Substitutions in a minibinder against a Boletus lectin-like protein

A tryptophan on a loop beside a set of β-strands is the landmark of this site. The target is a concanavalin A-like lectin/glucanase from Boletus, possibly just one domain of it, and the binder has 82 residues. All structures and binding effects here are predicted by computation, and none is measured.

Target: MRFNSGLISCLLLASAVLAGSYQSQQLNLLKRSPQIQDNSELAGASIDSGGIGTFNTITGIFVAPILSGDRDSAVVVWMSIDSDDNSNGCSSHVVASLISTVTSDGTQHQASMRWFPHPWVDFPLNMVSGDRVQVTFNSSDLLRGQSVTKEFRTNDSLCGRYADWMVGRVAANGGVPLANFSRLTIQSTSAGAQGAHSYGPAAATTLFQMPTDHGVVKPITDSDSISIDASGM

Starting binder: MEKEKNKIKINFNVILDEDEILEAIKSGDYDKLFTESEVIDLEDLAPGSDKTPKGRELKRRALEQYGVDPDNPDSDPFNFKF

The binder's first strand pairs with the target's segments 132–138 and 146–154, and its second also follows the latter. Its C-terminal region gathers around the tryptophan, target Trp120. Each variant alters the incumbent, the best design so far.

Variant 1. F12I+F78Y. Binder Phe12, on the first strand, sits among target Ala96, Ala111, Phe123, Leu125 and Val135; loop residue Phe78 meets target Ile99 and Trp120. Predicted binding is unchanged. Ile12 keeps most of those hydrophobic partners, and Tyr78 hydrogen-bonds to target Ser97 and Ser112. The pocket apparently accepts an aliphatic side chain too. The start remains the incumbent.

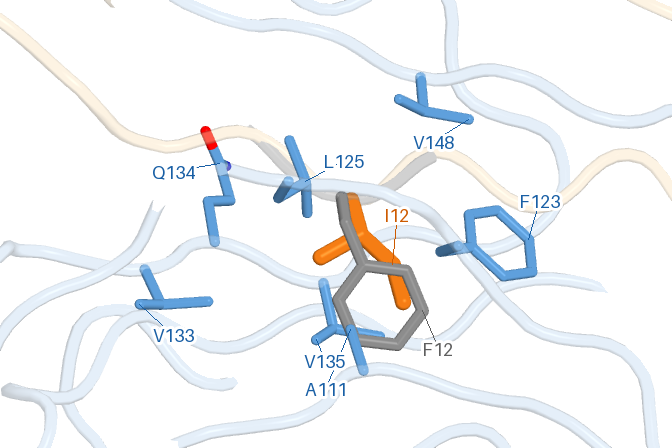
F12I, old side chain gray and new orange, with target residues including Ala111, Phe123 and Val135 in blue. The close-ups each come from a single predicted structure, whose polar contacts are dashed; some don't hold up in repeat predictions, and the text doesn't count them.

Variant 2. F12K+E43M+N79M. Besides pocket residue Phe12, this replaces binder Glu43, hydrogen-bonded to target Thr154, and Asn79, which grazes target Arg114. The variant is far less likely to bind, by the model, and has no reliable placement. Burying a lysine among hydrophobic side chains is the likeliest cause, though it is not isolated.

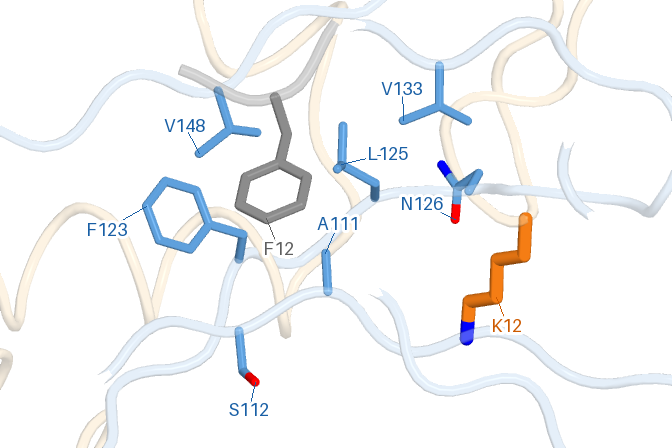
F12K overlaid on the earlier pose, with target Ala111, Phe123 and Leu125.

Variant 3. K32P+I40F+F82Y. Binder Lys32 makes a backbone hydrogen bond to target Gln146, second-strand Ile40 rests against target Lys150 and Phe152, and terminal Phe82 meets target Asp164 and Met166. The predicted effect is neutral. Proline, lacking an amide hydrogen, loses the backbone bond, while Phe40 adds target Val121 and Tyr82 hydrogen-bonds to Asp164. Gains and losses may cancel.

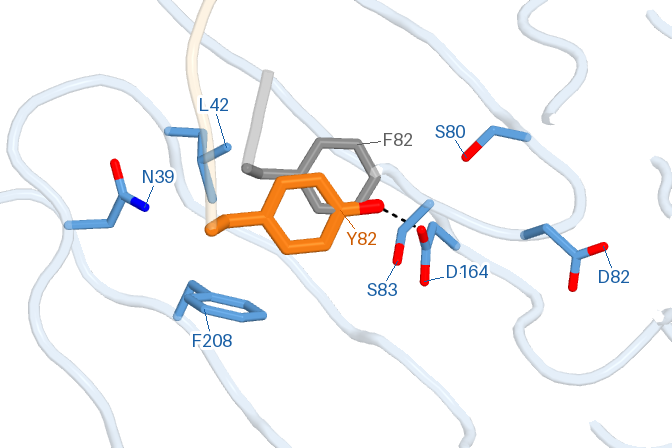
F82Y with target Leu42, Ser83, Asp164 and Phe208.

Variant 4. L42Q+E43T+V68M. In binder loops, Leu42 nestles among target Trp115, His118 and Phe152, Glu43 bonds to target Thr154, and Val68 touches target Trp120. Predicted binding is weaker. Gln42 leaves Trp115 and Phe152, Thr43 lacks the Thr154 bond, and Met68 finds no lasting partner. The losses may add up, but none can be singled out.

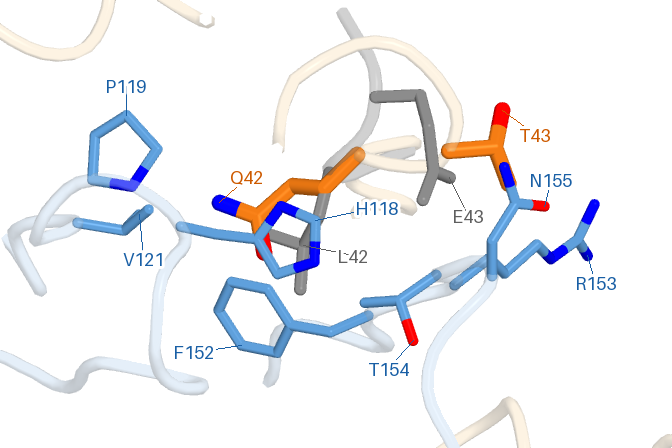
L42Q+E43T with target His118, Phe152, Thr154 and Asn155.

Variant 5. I40L+L42W. Binder Ile40 and Leu42 both lean on target Phe152. The variant scores below the incumbent. Trp42 loses target Trp115, and the side chains of binder Leu40, Ile8 and Ile10 no longer reach Phe152. The bulky indole or leucine's different branching may loosen the whole cluster.

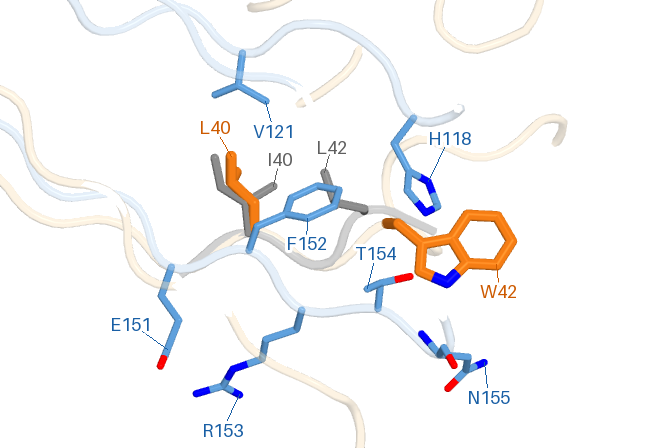
I40L+L42W with target His118, Val121, Phe152 and Thr154.

Variant 6. L42Q+V68F+N79Q. Binder Leu42 again starts beside target Trp115 and Phe152, Val68 against target Trp120, and Asn79 at the fringe. Predicted binding is about the same. Gln42 hydrogen-bonds to the backbone of target Asn155, and Phe68 meets target Pro119. Glutamine at 42 is therefore tolerable in some company and need not explain variant 4.

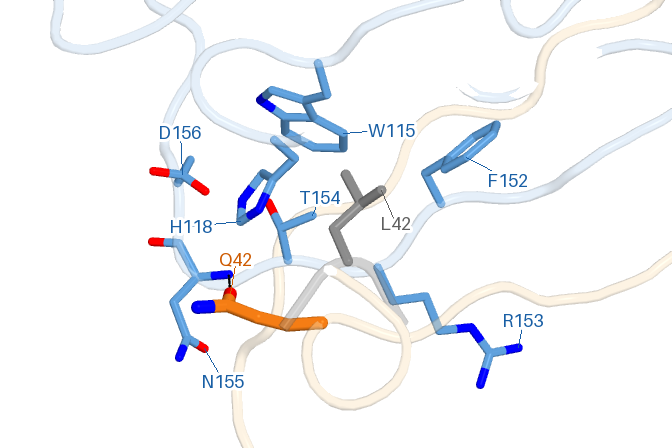
L42Q with target His118, Arg153, Thr154 and Asn155.

Variant 7. N13L+F78S. Binder Asn13 pairs through its backbone with target Gln134, and Phe78 covers target Ile99 and Trp120. The variant scores level with the incumbent. Leu13 preserves the pairing and adds side-chain contact with Gln134 and target Ser147; Ser78 touches only target Phe116. The ring at 78 looks dispensable, unless Leu13 compensates.

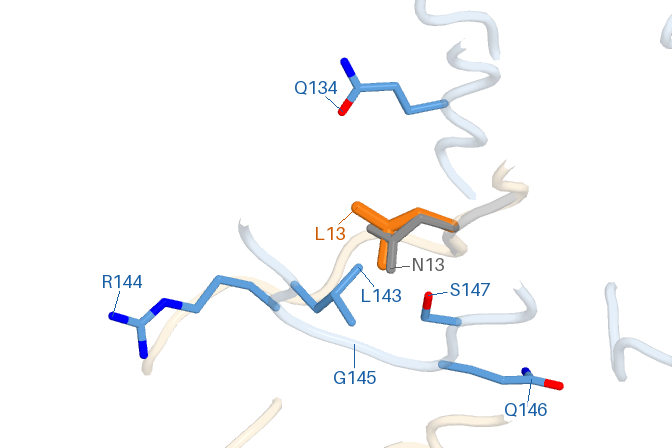
N13L with target Gln134, Gly145 and Ser147.

Variant 8. K7S+I8L+K81F. On the binder's first strand, Lys7 lies against target Glu151 and near the like-charged Arg153, while Ile8 meets target Trp115, Phe137 and Phe152. Tail residue Lys81 only brushes target Asp84. Predicted binding is improved. Ser7 removes the charge, Leu8 trades side-chain contact with Phe152 for target Val94, and Phe81 reaches target Trp78, His93 and Val95. Less repulsion and more hydrophobic contact could both help. All three substitutions are carried forward.

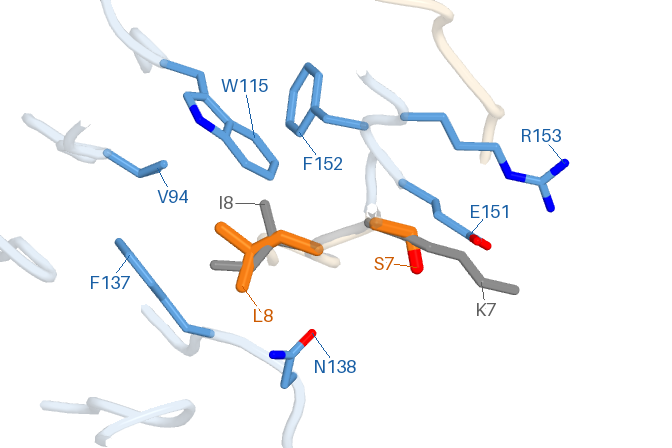
K7S+I8L with target Val94, Trp115, Phe137 and Arg153.

Variant 9. L33I+P77I. Both are binder loop residues with marginal contacts, Leu33 at target Gly145 and Gln146, Pro77 at target Val170 and Ala171. Predicted binding is stronger. Both isoleucines stay marginal, while binder Val14 gains target Leu125 and binder Tyr66 gains target Gly175. The contacts offer no clear explanation. This variant becomes the incumbent.

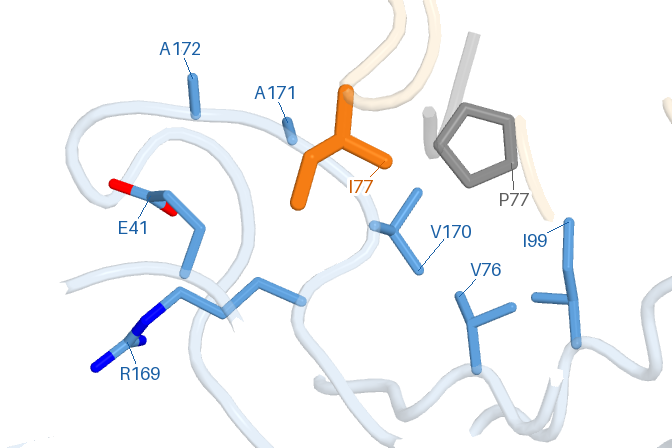
P77I with target Val170, Ala171 and Ala172.

Variant 10. S7F+K9E+D41E. Binder Ser7 and Asp41 lightly touch target Arg153; Lys9 pairs with target Asn138 and lies along target Glu151. The predicted effect is strongly negative. The binder shifts, with Phe7 against Glu151 and Arg153, Glu9 near the like-charged Glu151, and Glu41 out of contact. Repulsion at 9 or bulk at 7 could be responsible.

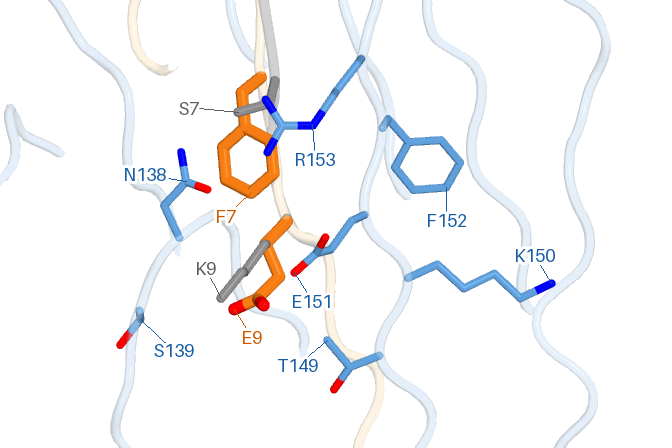
S7F+K9E with target Asn138, Glu151 and Arg153.

Variant 11. L8G+I10E+F12H. These binder residues form the first strand's hydrophobic face: Leu8 meets target Trp115 and Phe137, Ile10 target Met113, Phe123 and Phe152, and Phe12 its pocket. Predicted binding is greatly reduced, and no trustworthy complex emerges. Deleting one side chain and making the others charged or polar probably removes the strand's anchorage.

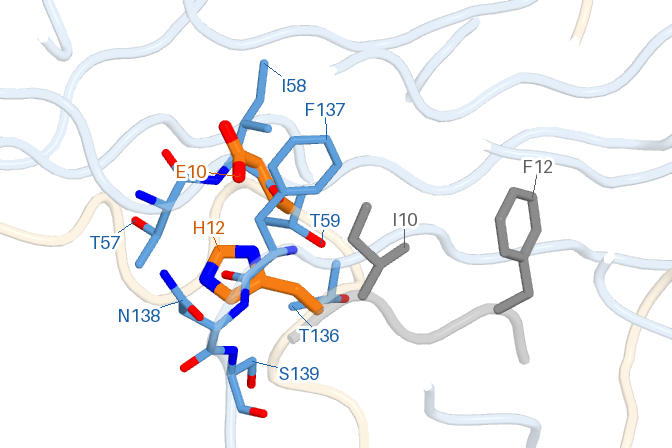
I10E+F12H overlaid on the earlier pose, with target Thr136, Phe137 and Asn138.

Variant 12. K9N+E20Q+K32N. Binder Lys9 flanks target Glu151, helix residue Glu20 forms a salt bridge with target Arg132, and Lys32 bonds to target Gln146. Predicted binding holds steady. Asn9 keeps the strand pairing, Gln20 loses the bridge, and Asn32 hydrogen-bonds to target Asn126 and Gln146. Position 9 seems not to need a positive charge.

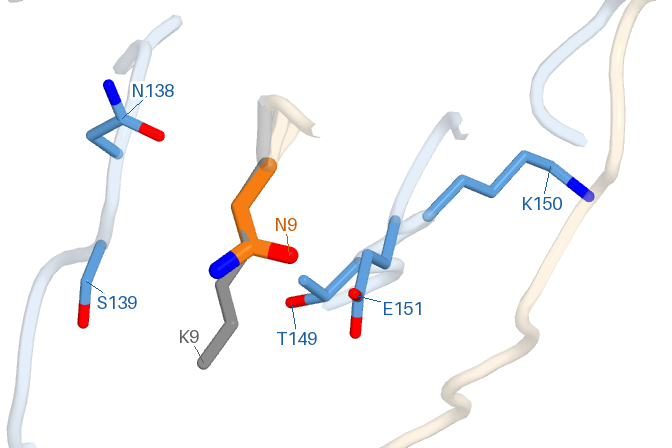
K9N with target Asn138, Thr149 and Glu151.

Variant 13. K5I+S49N+D50N. In binder loops, Lys5 lies against target Arg153 and Thr154, Ser49 skims target Pro119 and Trp120, and Asp50 contacts both. The variant is about as likely to bind, by the model. Ile5 moves to target Asn56 and Leu158, pairing with the latter's backbone, and both asparagines disengage. The new contact may offset those lost.

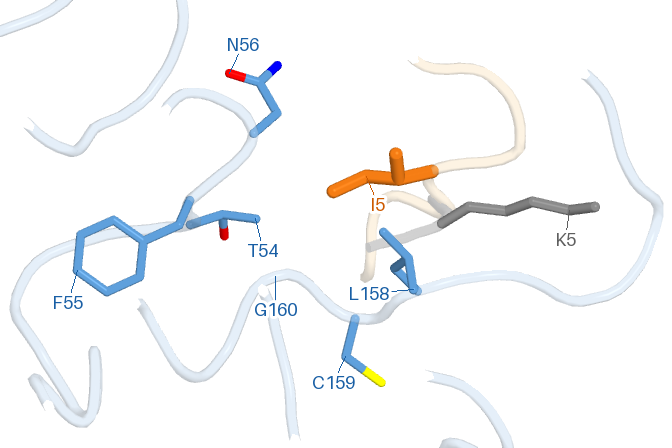
K5I with target Asn56, Leu158 and Cys159, the old binder overlaid on the new pose.

Variant 14. T35G+Y66Q+I77L. Binder Thr35 grazes target Ser147, and Ile77 target Ala171. Tyr66, on the second helix, now lies across target Gly175, Val176 and Pro177. Predicted binding is reduced. Gln66 retains only Gly175, Gly35 stays marginal, and Leu77 drifts free. Losing the ring's contact with this nonpolar loop may matter, as may glycine's flexibility within a strand.

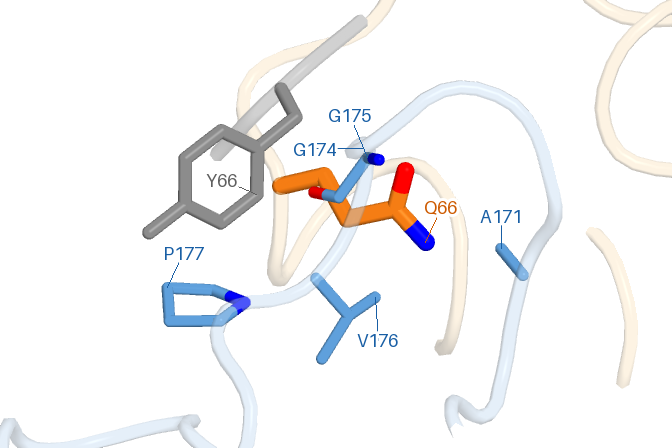
Y66Q with target Gly175, Val176 and Pro177.

Variant 15. I40V+K51S+P70F. Binder Ile40 meets target Lys150 and Phe152; in the loops, Lys51 just reaches target Asp122 and Pro70 has no stable partner. The variant scores above the incumbent. Val40 keeps Phe152 and the strand pairing, Ser51 stays peripheral, and Phe70 settles against target Ile99, Trp120 and Val170. That new hydrophobic contact is a plausible source of the gain, though it is not tested alone. All three substitutions are kept.

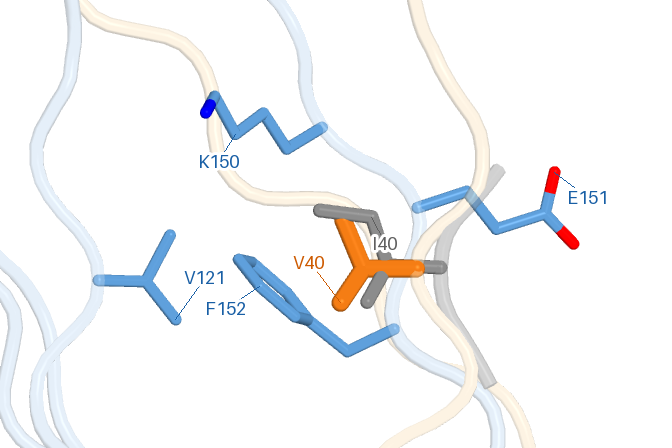
I40V with target Val121, Lys150 and Phe152.

Variant 16. K5Q+V39L+Y66F. Binder Lys5 and Val39 both contact target Arg153. Tyr66 still covers target residues 175–177 and now hydrogen-bonds to the backbone of target Arg71. Predicted binding is much weaker. The binder repositions: Gln5 moves to target Leu158, Leu39 leaves Arg153, and Phe66 ends up at target Gly145. The missing hydroxyl or the loss of a β-branched strand residue may contribute, but the shift obscures the cause.

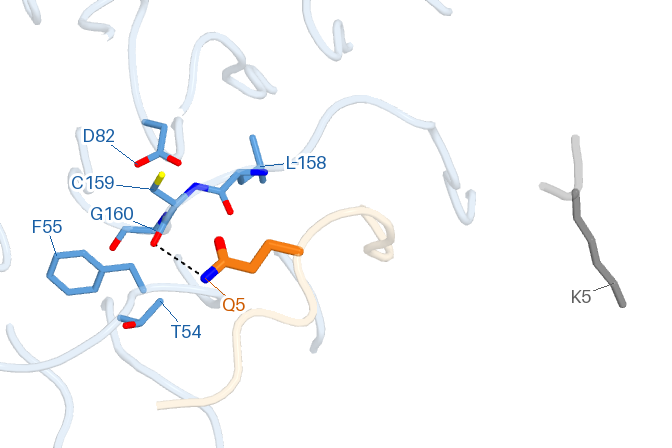
K5Q with target Leu158, Cys159 and Gly160, the old binder overlaid on the new pose.

Variant 17. I21G+E36L+F80W. Binder Ile21 brushes target Arg144, Glu36 pairs with target Ser147 and Thr149, and tail residue Phe80 meets target Leu42, Trp78, Ala171 and Ala172. The predicted effect is negligible. Gly21 loses contact and Trp80 keeps only Ala172, while Leu36 preserves the pairing and adds target Val148. Backbone bonds may matter more than the side chain at 36.

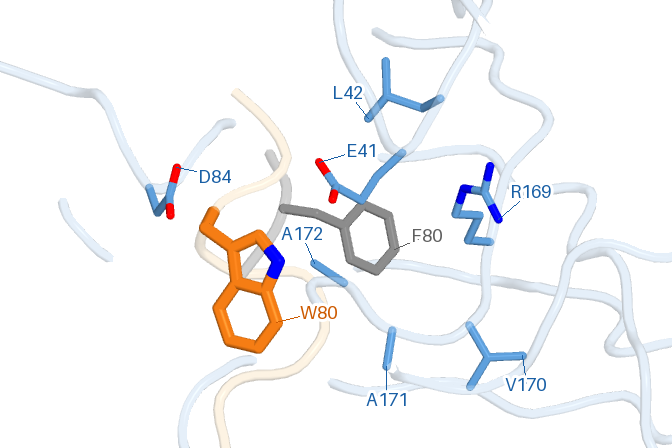
F80W with target Glu41, Leu42, Ala171 and Ala172.

Variant 18. I10D+I21Y+E36Y. Binder Ile10 is enclosed by target Ala96, Met113, Phe123, Phe137 and Phe152; Ile21 remains marginal and Glu36 strand-paired. The variant scores far below the incumbent, with no dependable binding mode. Since 21 and 36 tolerate other changes, the chief suspect is a carboxylate in this hydrophobic pocket, as in variant 11.

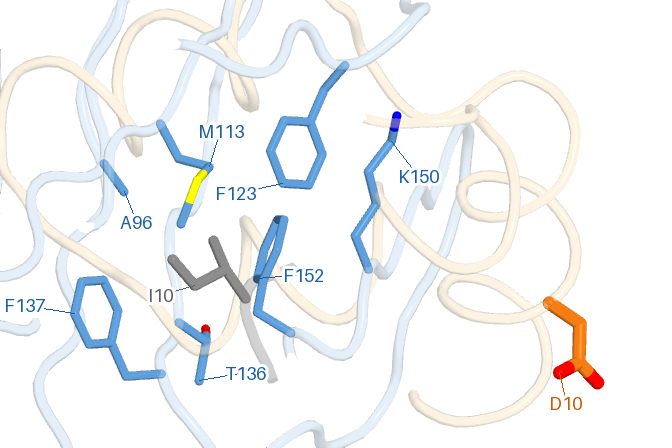
I10D overlaid on the earlier pose, with target Met113, Phe123, Phe137 and Phe152.

The best design is variant 15, carrying K7S+I8L+L33I+I40V+K51S+P70F+P77I+K81F. Its modelled interface is confident, and its predicted binding is far stronger than the start's.

Final binder: MEKEKNSLKINFNVILDEDEILEAIKSGDYDKIFTESEVVDLEDLAPGSDSTPKGRELKRRALEQYGVDFDNPDSDIFNFFF

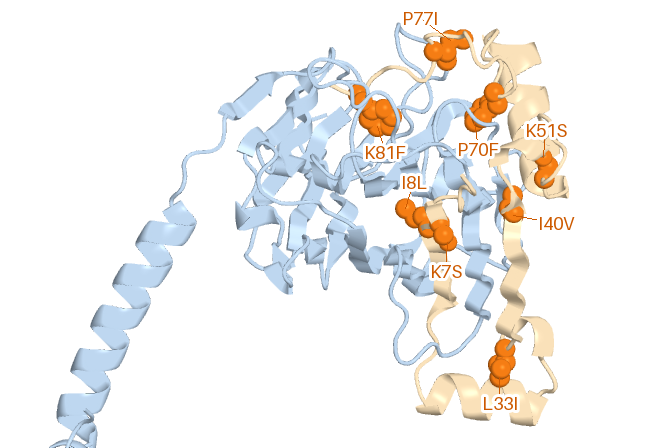
The final complex, target pale blue and binder pale orange, with side chains that differ from the start as orange spheres.

Against this target, the predictions favor two binder strands paired through their backbones with the target's. The first needs hydrophobic side chains at 8, 10 and 12, facing target Trp115, Phe123, Val135, Phe137 and Phe152: leucine or isoleucine at 8, isoleucine at 10, and phenylalanine or isoleucine at 12. They also favor a small neutral residue at 7, and valine at 40 with leucine at 42 against target Phe152.

Beyond the strands, the predictions favor binder Phe70 beside target Trp120 and Tyr66 against target residues 175–177. Binder positions 13, 32, 36, 78 and 80 appear more forgiving. Above all, they disfavor charge at binder positions 10 and 12. An acid at 9 near target Glu151, tryptophan at 42 and replacing Tyr66 also accompany weaker predicted binding, although each is seen only alongside other substitutions.